# Changing an antibody Fv against the flagellar secretion chaperone FliS

Target, FliS from Eubacteriales: MTPNKRNAAQAYKLNAIKTASPAKLTSMLYDAAVRFTDTSIELMENDPNNFEEINKNLKKAQDCIMELRMGLDFKYPVAGEFEKVYDYIYRRLVEGNMTKDVEIIKDTLTHIHTMRDTWKEVVRLNNEGKA

Starting Fv, numbered sequentially along each chain: VH: QVQLVQSGAEVKKPGASVKVSCKGSGYTATILVLHWVRQAPGQRLEWIGEILVGFRVAYYNQKFKGRVTLTVDISASTAYMELSSLRSEDTAVYYCARYVLLGPPFEAELVWGQGTLVTVSS VL: DVVMTQSPLSLPVTPGEPASISCRSSQSLQHNDGYNRLNWYLQKPGQSPQLLIYGASYRLSGVPDRFSGSGSGTDFTLKISRVEAEDVGVYYCMQSVQFPYTFGQGTKVEIK

Predicted structure:
Amino acid sequence: MTPNKRNAAQAYKLNAIKTASPAKLTSMLYDAAVRFTDTSIELMENDPNNFEEINKNLKKAQDCIMELRMGLDFKYPVAGEFEKVYDYIYRRLVEGNMTKDVEIIKDTLTHIHTMRDTWKEVVRLNNEGKA
Amino acid sequence: QVQLVQSGAEVKKPGASVKVSCKGSGYTATILVLHWVRQAPGQRLEWIGEILVGFRVAYYNQKFKGRVTLTVDISASTAYMELSSLRSEDTAVYYCARYVLLGPPFEAELVWGQGTLVTVSS
Amino acid sequence: DVVMTQSPLSLPVTPGEPASISCRSSQSLQHNDGYNRLNWYLQKPGQSPQLLIYGASYRLSGVPDRFSGSGSGTDFTLKISRVEAEDVGVYYCMQSVQFPYTFGQGTKVEIK
Repeated sequence: MTPNKRNAAQAYKLNAIKTASPAKLTSMLYDAAVRFTDTSIELMENDPNNFEEINKNLKKAQDCIMELRMGLDFKYPVAGEFEKVYDYIYRRLVEGNMTKDVEIIKDTLTHIHTMRDTWKEVVRLNNEGKA
Repeated sequence: QVQLVQSGAEVKKPGASVKVSCKGSGYTATILVLHWVRQAPGQRLEWIGEILVGFRVAYYNQKFKGRVTLTVDISASTAYMELSSLRSEDTAVYYCARYVLLGPPFEAELVWGQGTLVTVSS
Repeated sequence: DVVMTQSPLSLPVTPGEPASISCRSSQSLQHNDGYNRLNWYLQKPGQSPQLLIYGASYRLSGVPDRFSGSGSGTDFTLKISRVEAEDVGVYYCMQSVQFPYTFGQGTKVEIK
């Protein structure tokens, strides 16, 4: 089995955390979640019996969402609302993987995009120093 | 500055429906939850439900047993609460509330609408 | 439903004196993360509610530091170190650990 591959991915995540701003780290996790989810959709449409690769990609997408959830700081009042949103996305990724229903996964991808786009806008507004 | 402006007071008969609007002025964030709360005269606050705005997924207090529907029109920056099969005990002030994101790291402000009085009388 | 019980229900105070409000829940408001899903709101006469304290002890930006929250699990306290005239109104605790979210009965703080 490939524990070295998993260890390298975790080492990359830790190094990126050390060198990136919190806003950048969040953006990187959204980007990764999008890529893994999109790959799983491509597999489900073009190689639907490849259950191992479909599951692998969806689990990695779930891991990205869990990392976003684990990065929440509850000293901030909105953290609980992000938790609700991440929980919904996570549960839908699990449901889509269990049922192999590509339409559930496609719908979930749109929600991941919504979160990423909204996050980019929040970062933009903060960088502009708005009152 | 972000404000939530609700529709005006309504008087309804038992059995009718009411639809209260809650419009954001200024900036609107689509990833946040919008909450609905009511307060009957002399009573405590009561949670009605919430909607995950960008996902259009709503959760309800089961006390209302399917009489309440929460929706959102993101392009109009407006949320709606519809309560059907009205009863006299539904007489209350209805409030919407949401956080407005101020930027990383998740700084936010909780903004409330001004309230909408719904009176149910025979 | 999680039952939220406040005491006292009426709290007349002299300006400049401290005030303390208790909130007790019928079950723990804490998940495995240690965060207490307990909020305190103030509703001033004729106004919409406003959030003062979230997570049992975190003061929302703009709330004066004379307000402080404490407690965990099932027992929580809101303190006002020196009550001012603008602090009058009804104070509510609320839990957001599970649906339906529920409020306490309210504590009416008024100047005597």

None of these binders has been made or tested, so every structure and binding effect is a prediction.

## Step 1: heavy-chain Leu55, Met101 and Pro102

Do heavy-chain leucine in place of Phe55, methionine in place of Leu101 and proline in place of Leu102 improve or worsen binding?

Prediction: They worsen it greatly.

Phe55 rests against target Val85, Tyr88, Ile89, His111 and Met115, and Leu101 against target Val78, Phe82 and Val122. The variant cannot be placed reliably, though a smaller side chain and a loop-constraining proline may disturb this packing.

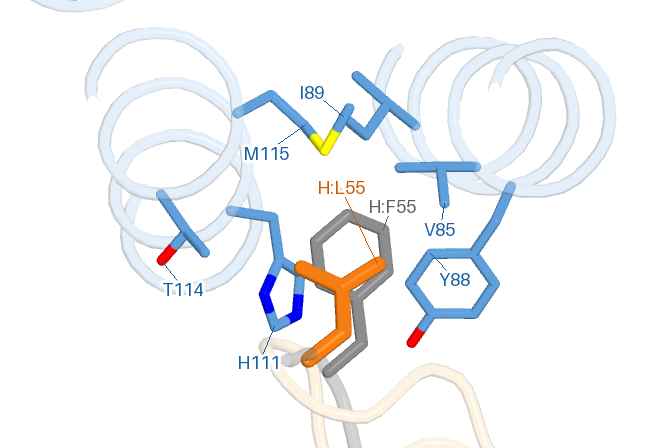
Leucine (orange) in place of heavy-chain Phe55 (gray), with target residues (blue) including Val85, Tyr88 and Met115. Dashes in these pictures mark polar contacts in a single prediction; the text follows the consensus of the predictions, so the two can differ.

## Step 2: heavy-chain Phe59 and Ser99, light-chain Gln101

What would you expect from heavy-chain phenylalanine in place of Tyr59 and serine in place of Tyr99, with light-chain glutamine in place of Tyr101?

Prediction: Probably much weaker binding.

Tyr59 and Tyr101 hydrogen-bond to target Arg91 and Lys84 respectively, while Tyr99 covers target Pro77, Val78 and Glu81. No dependable complex emerges, perhaps because phenylalanine lacks the hydroxyl and the other replacements lack the ring.

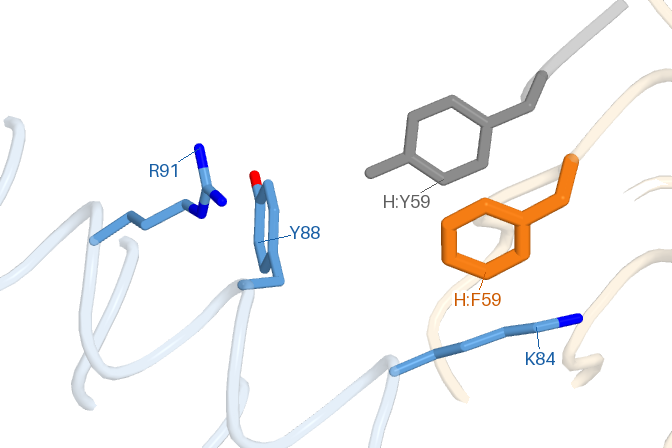
Phenylalanine in place of heavy-chain Tyr59, with target Lys84, Tyr88 and Arg91.

## Step 3: heavy-chain Gln54, light-chain Lys33

With heavy-chain glutamine in place of Gly54 and light-chain lysine in place of Asp33, how does affinity compare with the incumbent, still the starting design?

Prediction: The variant outperforms it, and both changes carry forward.

Gln54 reaches target Thr114, where glycine had no stable contact. Asp33 sat near the like-charged target Glu83; lysine instead hydrogen-bonds to the backbone of target Met70 and Leu72. The binder also shifts, and light-chain His31 bonds to Glu83, so neither change earns sole credit.

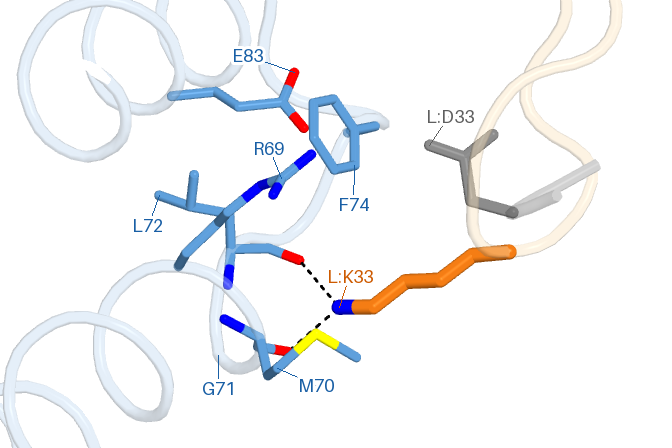
Lysine in place of light-chain Asp33, with target Met70, Leu72 and Glu83.

## Step 4: heavy-chain Tyr33 and Met57

Do heavy-chain tyrosine in place of Val33 and methionine in place of Val57 weaken the interaction?

Prediction: Yes, severely.

Met57 keeps valine's contact with target Tyr88. Tyr33 retains target Glu81 and spreads onto Lys84 and Val85, while heavy-chain Glu50 loses its packing against that lysine. The ring may be crowding a useful neighbor.

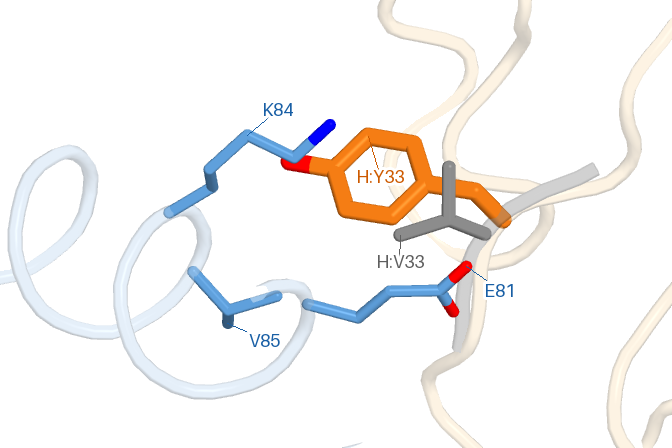
Tyrosine in place of heavy-chain Val33, with target Glu81, Lys84 and Val85.

## Step 5: heavy-chain Tyr33 and Val52

How would you describe the impact on binding of heavy-chain tyrosine in place of Val33 and valine in place of Leu52?

Prediction: Negative, most likely.

Tyr33 again reaches target Lys84, apparently at heavy-chain Glu50's expense. Leu52 lies against target Val85 and Tyr88, which valine seems too short to reach.

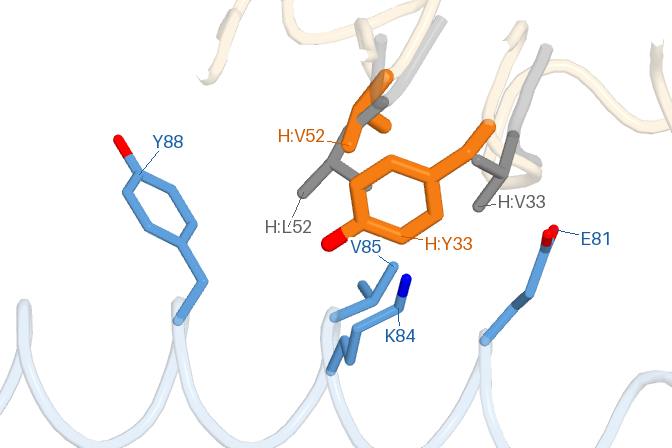
Heavy-chain tyrosine in place of Val33 and valine in place of Leu52, with target Glu81, Lys84, Val85 and Tyr88.

## Step 6: heavy-chain Ile30, Met101 and Arg103

Is it correct that heavy-chain isoleucine in place of Thr30, methionine in place of Leu101 and arginine in place of Gly103 improve on the incumbent's binding?

Prediction: Correct; this variant becomes the incumbent.

Ile30 keeps target Glu121 and Val122, Met101 keeps target Val78 and Val122, and Arg103 finds no lasting partner. Nearby, heavy-chain Pro104 gains target Leu125 and heavy-chain Phe106 gains Val78, but other contacts disappear. The contacts do not clearly explain the gain.

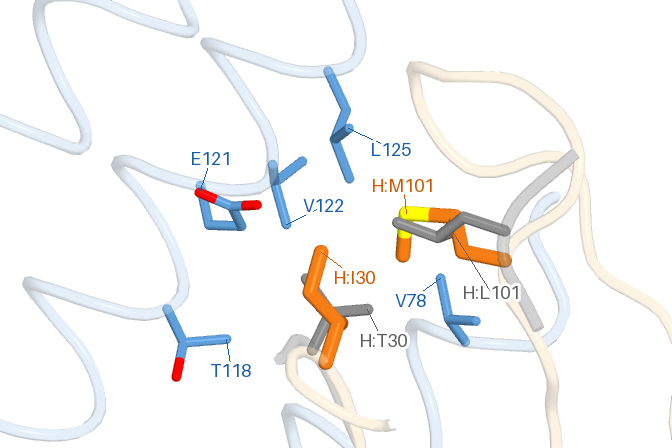
Heavy-chain isoleucine in place of Thr30 and methionine in place of Leu101, with target Val78, Glu121 and Val122.

## Step 7: heavy-chain Leu55, light-chain Leu37

Can you tell whether leucine in place of both heavy-chain Phe55 and light-chain Arg37 improves or worsens binding?

Prediction: It worsens it.

Leu55 holds target Val85, Tyr88 and His111 but lets go of Ile89, Thr114 and Met115. Uncharged Leu37 forfeits the salt bridge to target Glu83. Either loss could matter.

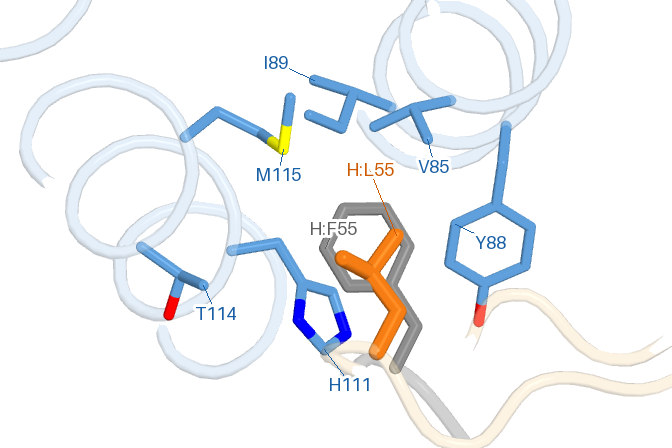
Leucine in place of heavy-chain Phe55, with target Tyr88, Ile89 and Met115.

## Step 8: heavy-chain Asn52, light-chain Glu58

What, if anything, should heavy-chain asparagine in place of Leu52 and light-chain glutamate in place of Tyr58 do to binding?

Prediction: Probably weaken it sharply.

Glu58 still lies against target Lys75. Asn52 loses target Tyr88 and only grazes Val85, suggesting that a small polar group suits this greasy patch poorly. The binder shifts, and heavy-chain Phe55 loses target Ile89.

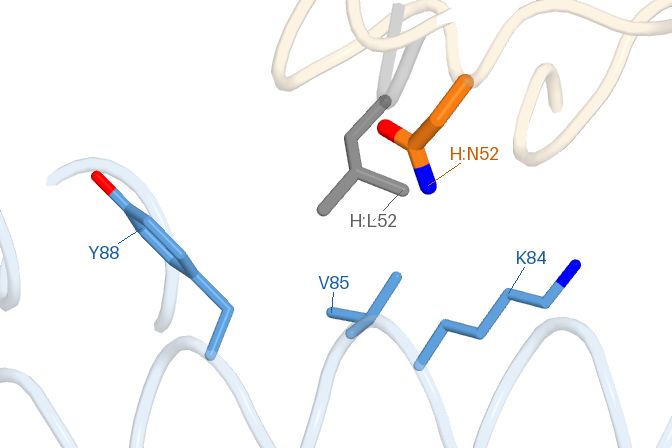
Asparagine in place of heavy-chain Leu52, with target Lys84, Val85 and Tyr88.

## Step 9: heavy-chain Asn32 and Arg33, light-chain Ile33

How does affinity compare with the incumbent's given heavy-chain asparagine in place of Leu32 and arginine in place of Val33, plus light-chain isoleucine in place of Lys33?

Prediction: It falls far short.

Leu32 touches target Glu81, Phe82 and Met115, and Val33 also meets Glu81. Without a trustworthy bound structure, lost hydrophobic packing and arginine's bulk are only suspects. Isoleucine also cannot supply lysine's side-chain hydrogen bonds.

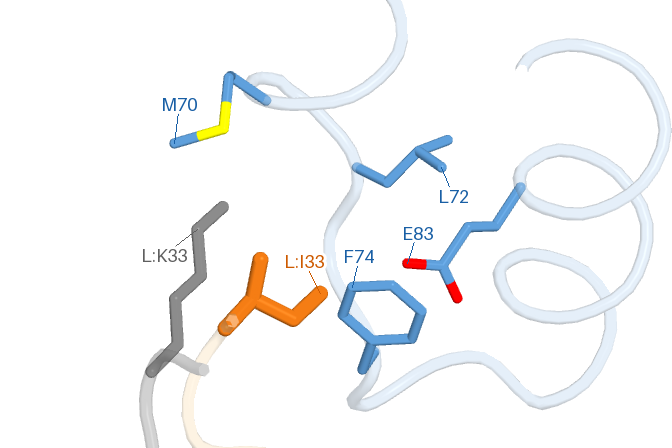
Isoleucine in place of light-chain Lys33, overlaid on the incumbent's pose, with target Met70, Leu72 and Glu83.

## Step 10: heavy-chain Phe52 and Gly104

Do heavy-chain phenylalanine in place of Leu52 and glycine in place of Pro104 weaken the interaction?

Prediction: Yes, they weaken it.

Phe52 keeps target Val85 and Tyr88 and adds Lys84. Glycine merely brushes target Leu125 and Asn126, where proline sat snugly. Lost packing and a looser loop may outweigh the additions, though the larger ring could also contribute.

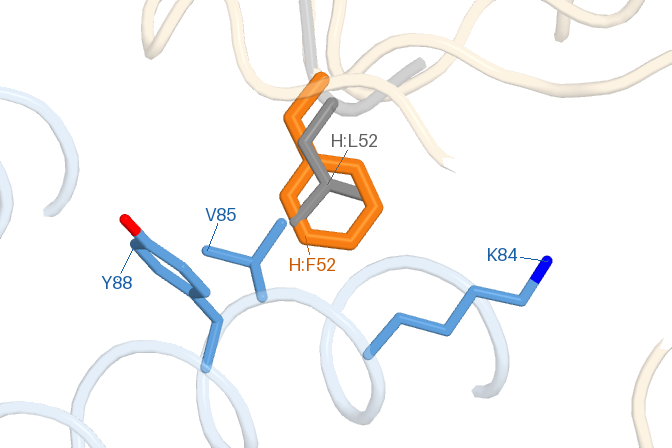
Phenylalanine in place of heavy-chain Leu52, with target Lys84, Val85 and Tyr88.

## Step 11: light-chain Glu33 and Phe58

What impact do light-chain glutamate in place of Lys33 and phenylalanine in place of Tyr58 have on binding?

Prediction: Negligible, most likely; the incumbent stays.

Phe58 still meets target Lys75, so the hydroxyl looks dispensable. Glu33 gives up the bonds to target Met70 and Leu72, suggesting that neither those bonds nor a positive charge is essential here.

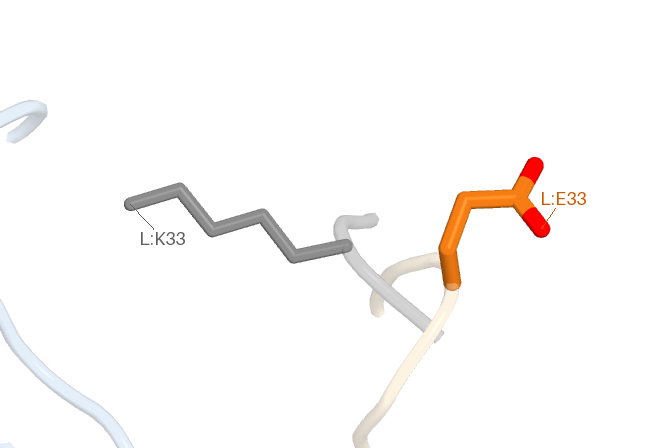
Glutamate in place of light-chain Lys33, with the incumbent overlaid on the new pose and no target residue near enough to draw.

## Step 12: heavy-chain Ile33 and Leu55, light-chain Pro101

Is it correct that heavy-chain isoleucine in place of Val33 and leucine in place of Phe55, with light-chain proline in place of Tyr101, outperform the incumbent in binding?

Prediction: Incorrect; the variant underperforms.

Ile33 adds contact with target Lys84, but Pro101 drops the hydrogen bond to it. Leu55 again misses target Ile89, Thr114 and Met115. The losses plausibly dominate.

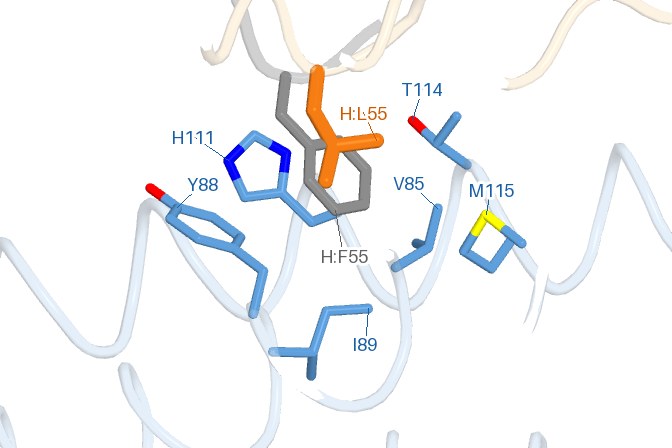
Leucine in place of heavy-chain Phe55, with target Ile89, Thr114 and Met115.

## Step 13: heavy-chain Ile32, Asp55 and Pro101

Do heavy-chain isoleucine in place of Leu32, aspartate in place of Phe55 and proline in place of Met101 improve or worsen binding?

Prediction: They worsen it drastically.

All three original residues meet hydrophobic target surface, and the variant settles into no credible arrangement. Aspartate would put a charge beside target Val85 and Ile89, while proline may bend the loop away from target Val78 and Val122.

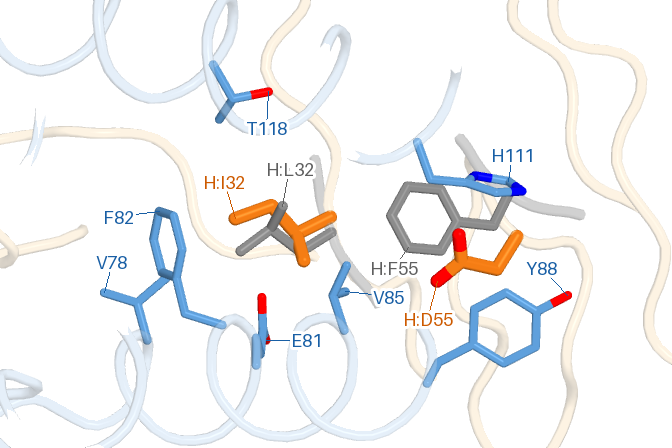
Heavy-chain aspartate in place of Phe55 and isoleucine in place of Leu32, with target Phe82, Val85 and Tyr88.

## Step 14: heavy-chain Phe29 and Leu55

What would you expect heavy-chain phenylalanine in place of Ala29 and leucine in place of Phe55 to do to binding?

Prediction: Probably weaken it.

Neither residue at position 29 engages the target steadily. Leu55 once more loses target Ile89, Thr114 and Met115, making it the likelier cause, although heavy-chain Met101, Pro104 and Phe106 also shed contacts.

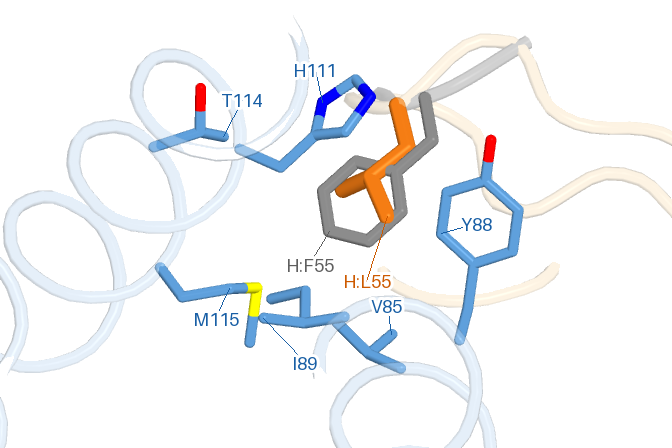
Leucine in place of heavy-chain Phe55, with target Val85, His111 and Met115.

## What FliS wants from a binder

The best design combines steps 3 and 6 and is predicted to bind far better than the start: VH: QVQLVQSGAEVKKPGASVKVSCKGSGYTAIILVLHWVRQAPGQRLEWIGEILVQFRVAYYNQKFKGRVTLTVDISASTAYMELSSLRSEDTAVYYCARYVMLRPPFEAELVWGQGTLVTVSS VL: DVVMTQSPLSLPVTPGEPASISCRSSQSLQHNKGYNRLNWYLQKPGQSPQLLIYGASYRLSGVPDRFSGSGSGTDFTLKISRVEAEDVGVYYCMQSVQFPYTFGQGTKVEIK

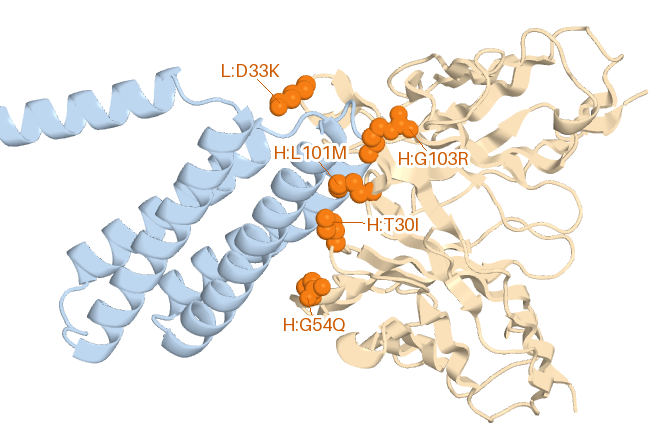
The final complex, with the target pale blue, the binder pale orange and the changed side chains as orange spheres.

The predictions favor hydrophobic coverage of the target's helices. On the heavy chain, that means aromatic Phe55 spanning target Val85, Tyr88, Ile89 and Met115, leucines at 32 and 52, compact Val33, and Met101 and Pro104 against the helix bearing target Val122 and Leu125.

Around this core, they favor keeping polar partners: light-chain Arg37 for target Glu83, heavy-chain Glu50 and light-chain Tyr101 for target Lys84, and heavy-chain Tyr59 for target Arg91. Light-chain positions 33 and 58 appear to allow some variation.

They disfavor smaller or polar residues at heavy-chain 52 and 55, bulk at heavy-chain 33, and proline at heavy-chain 101 or 102. Because every step combines changes, each preference remains an inference.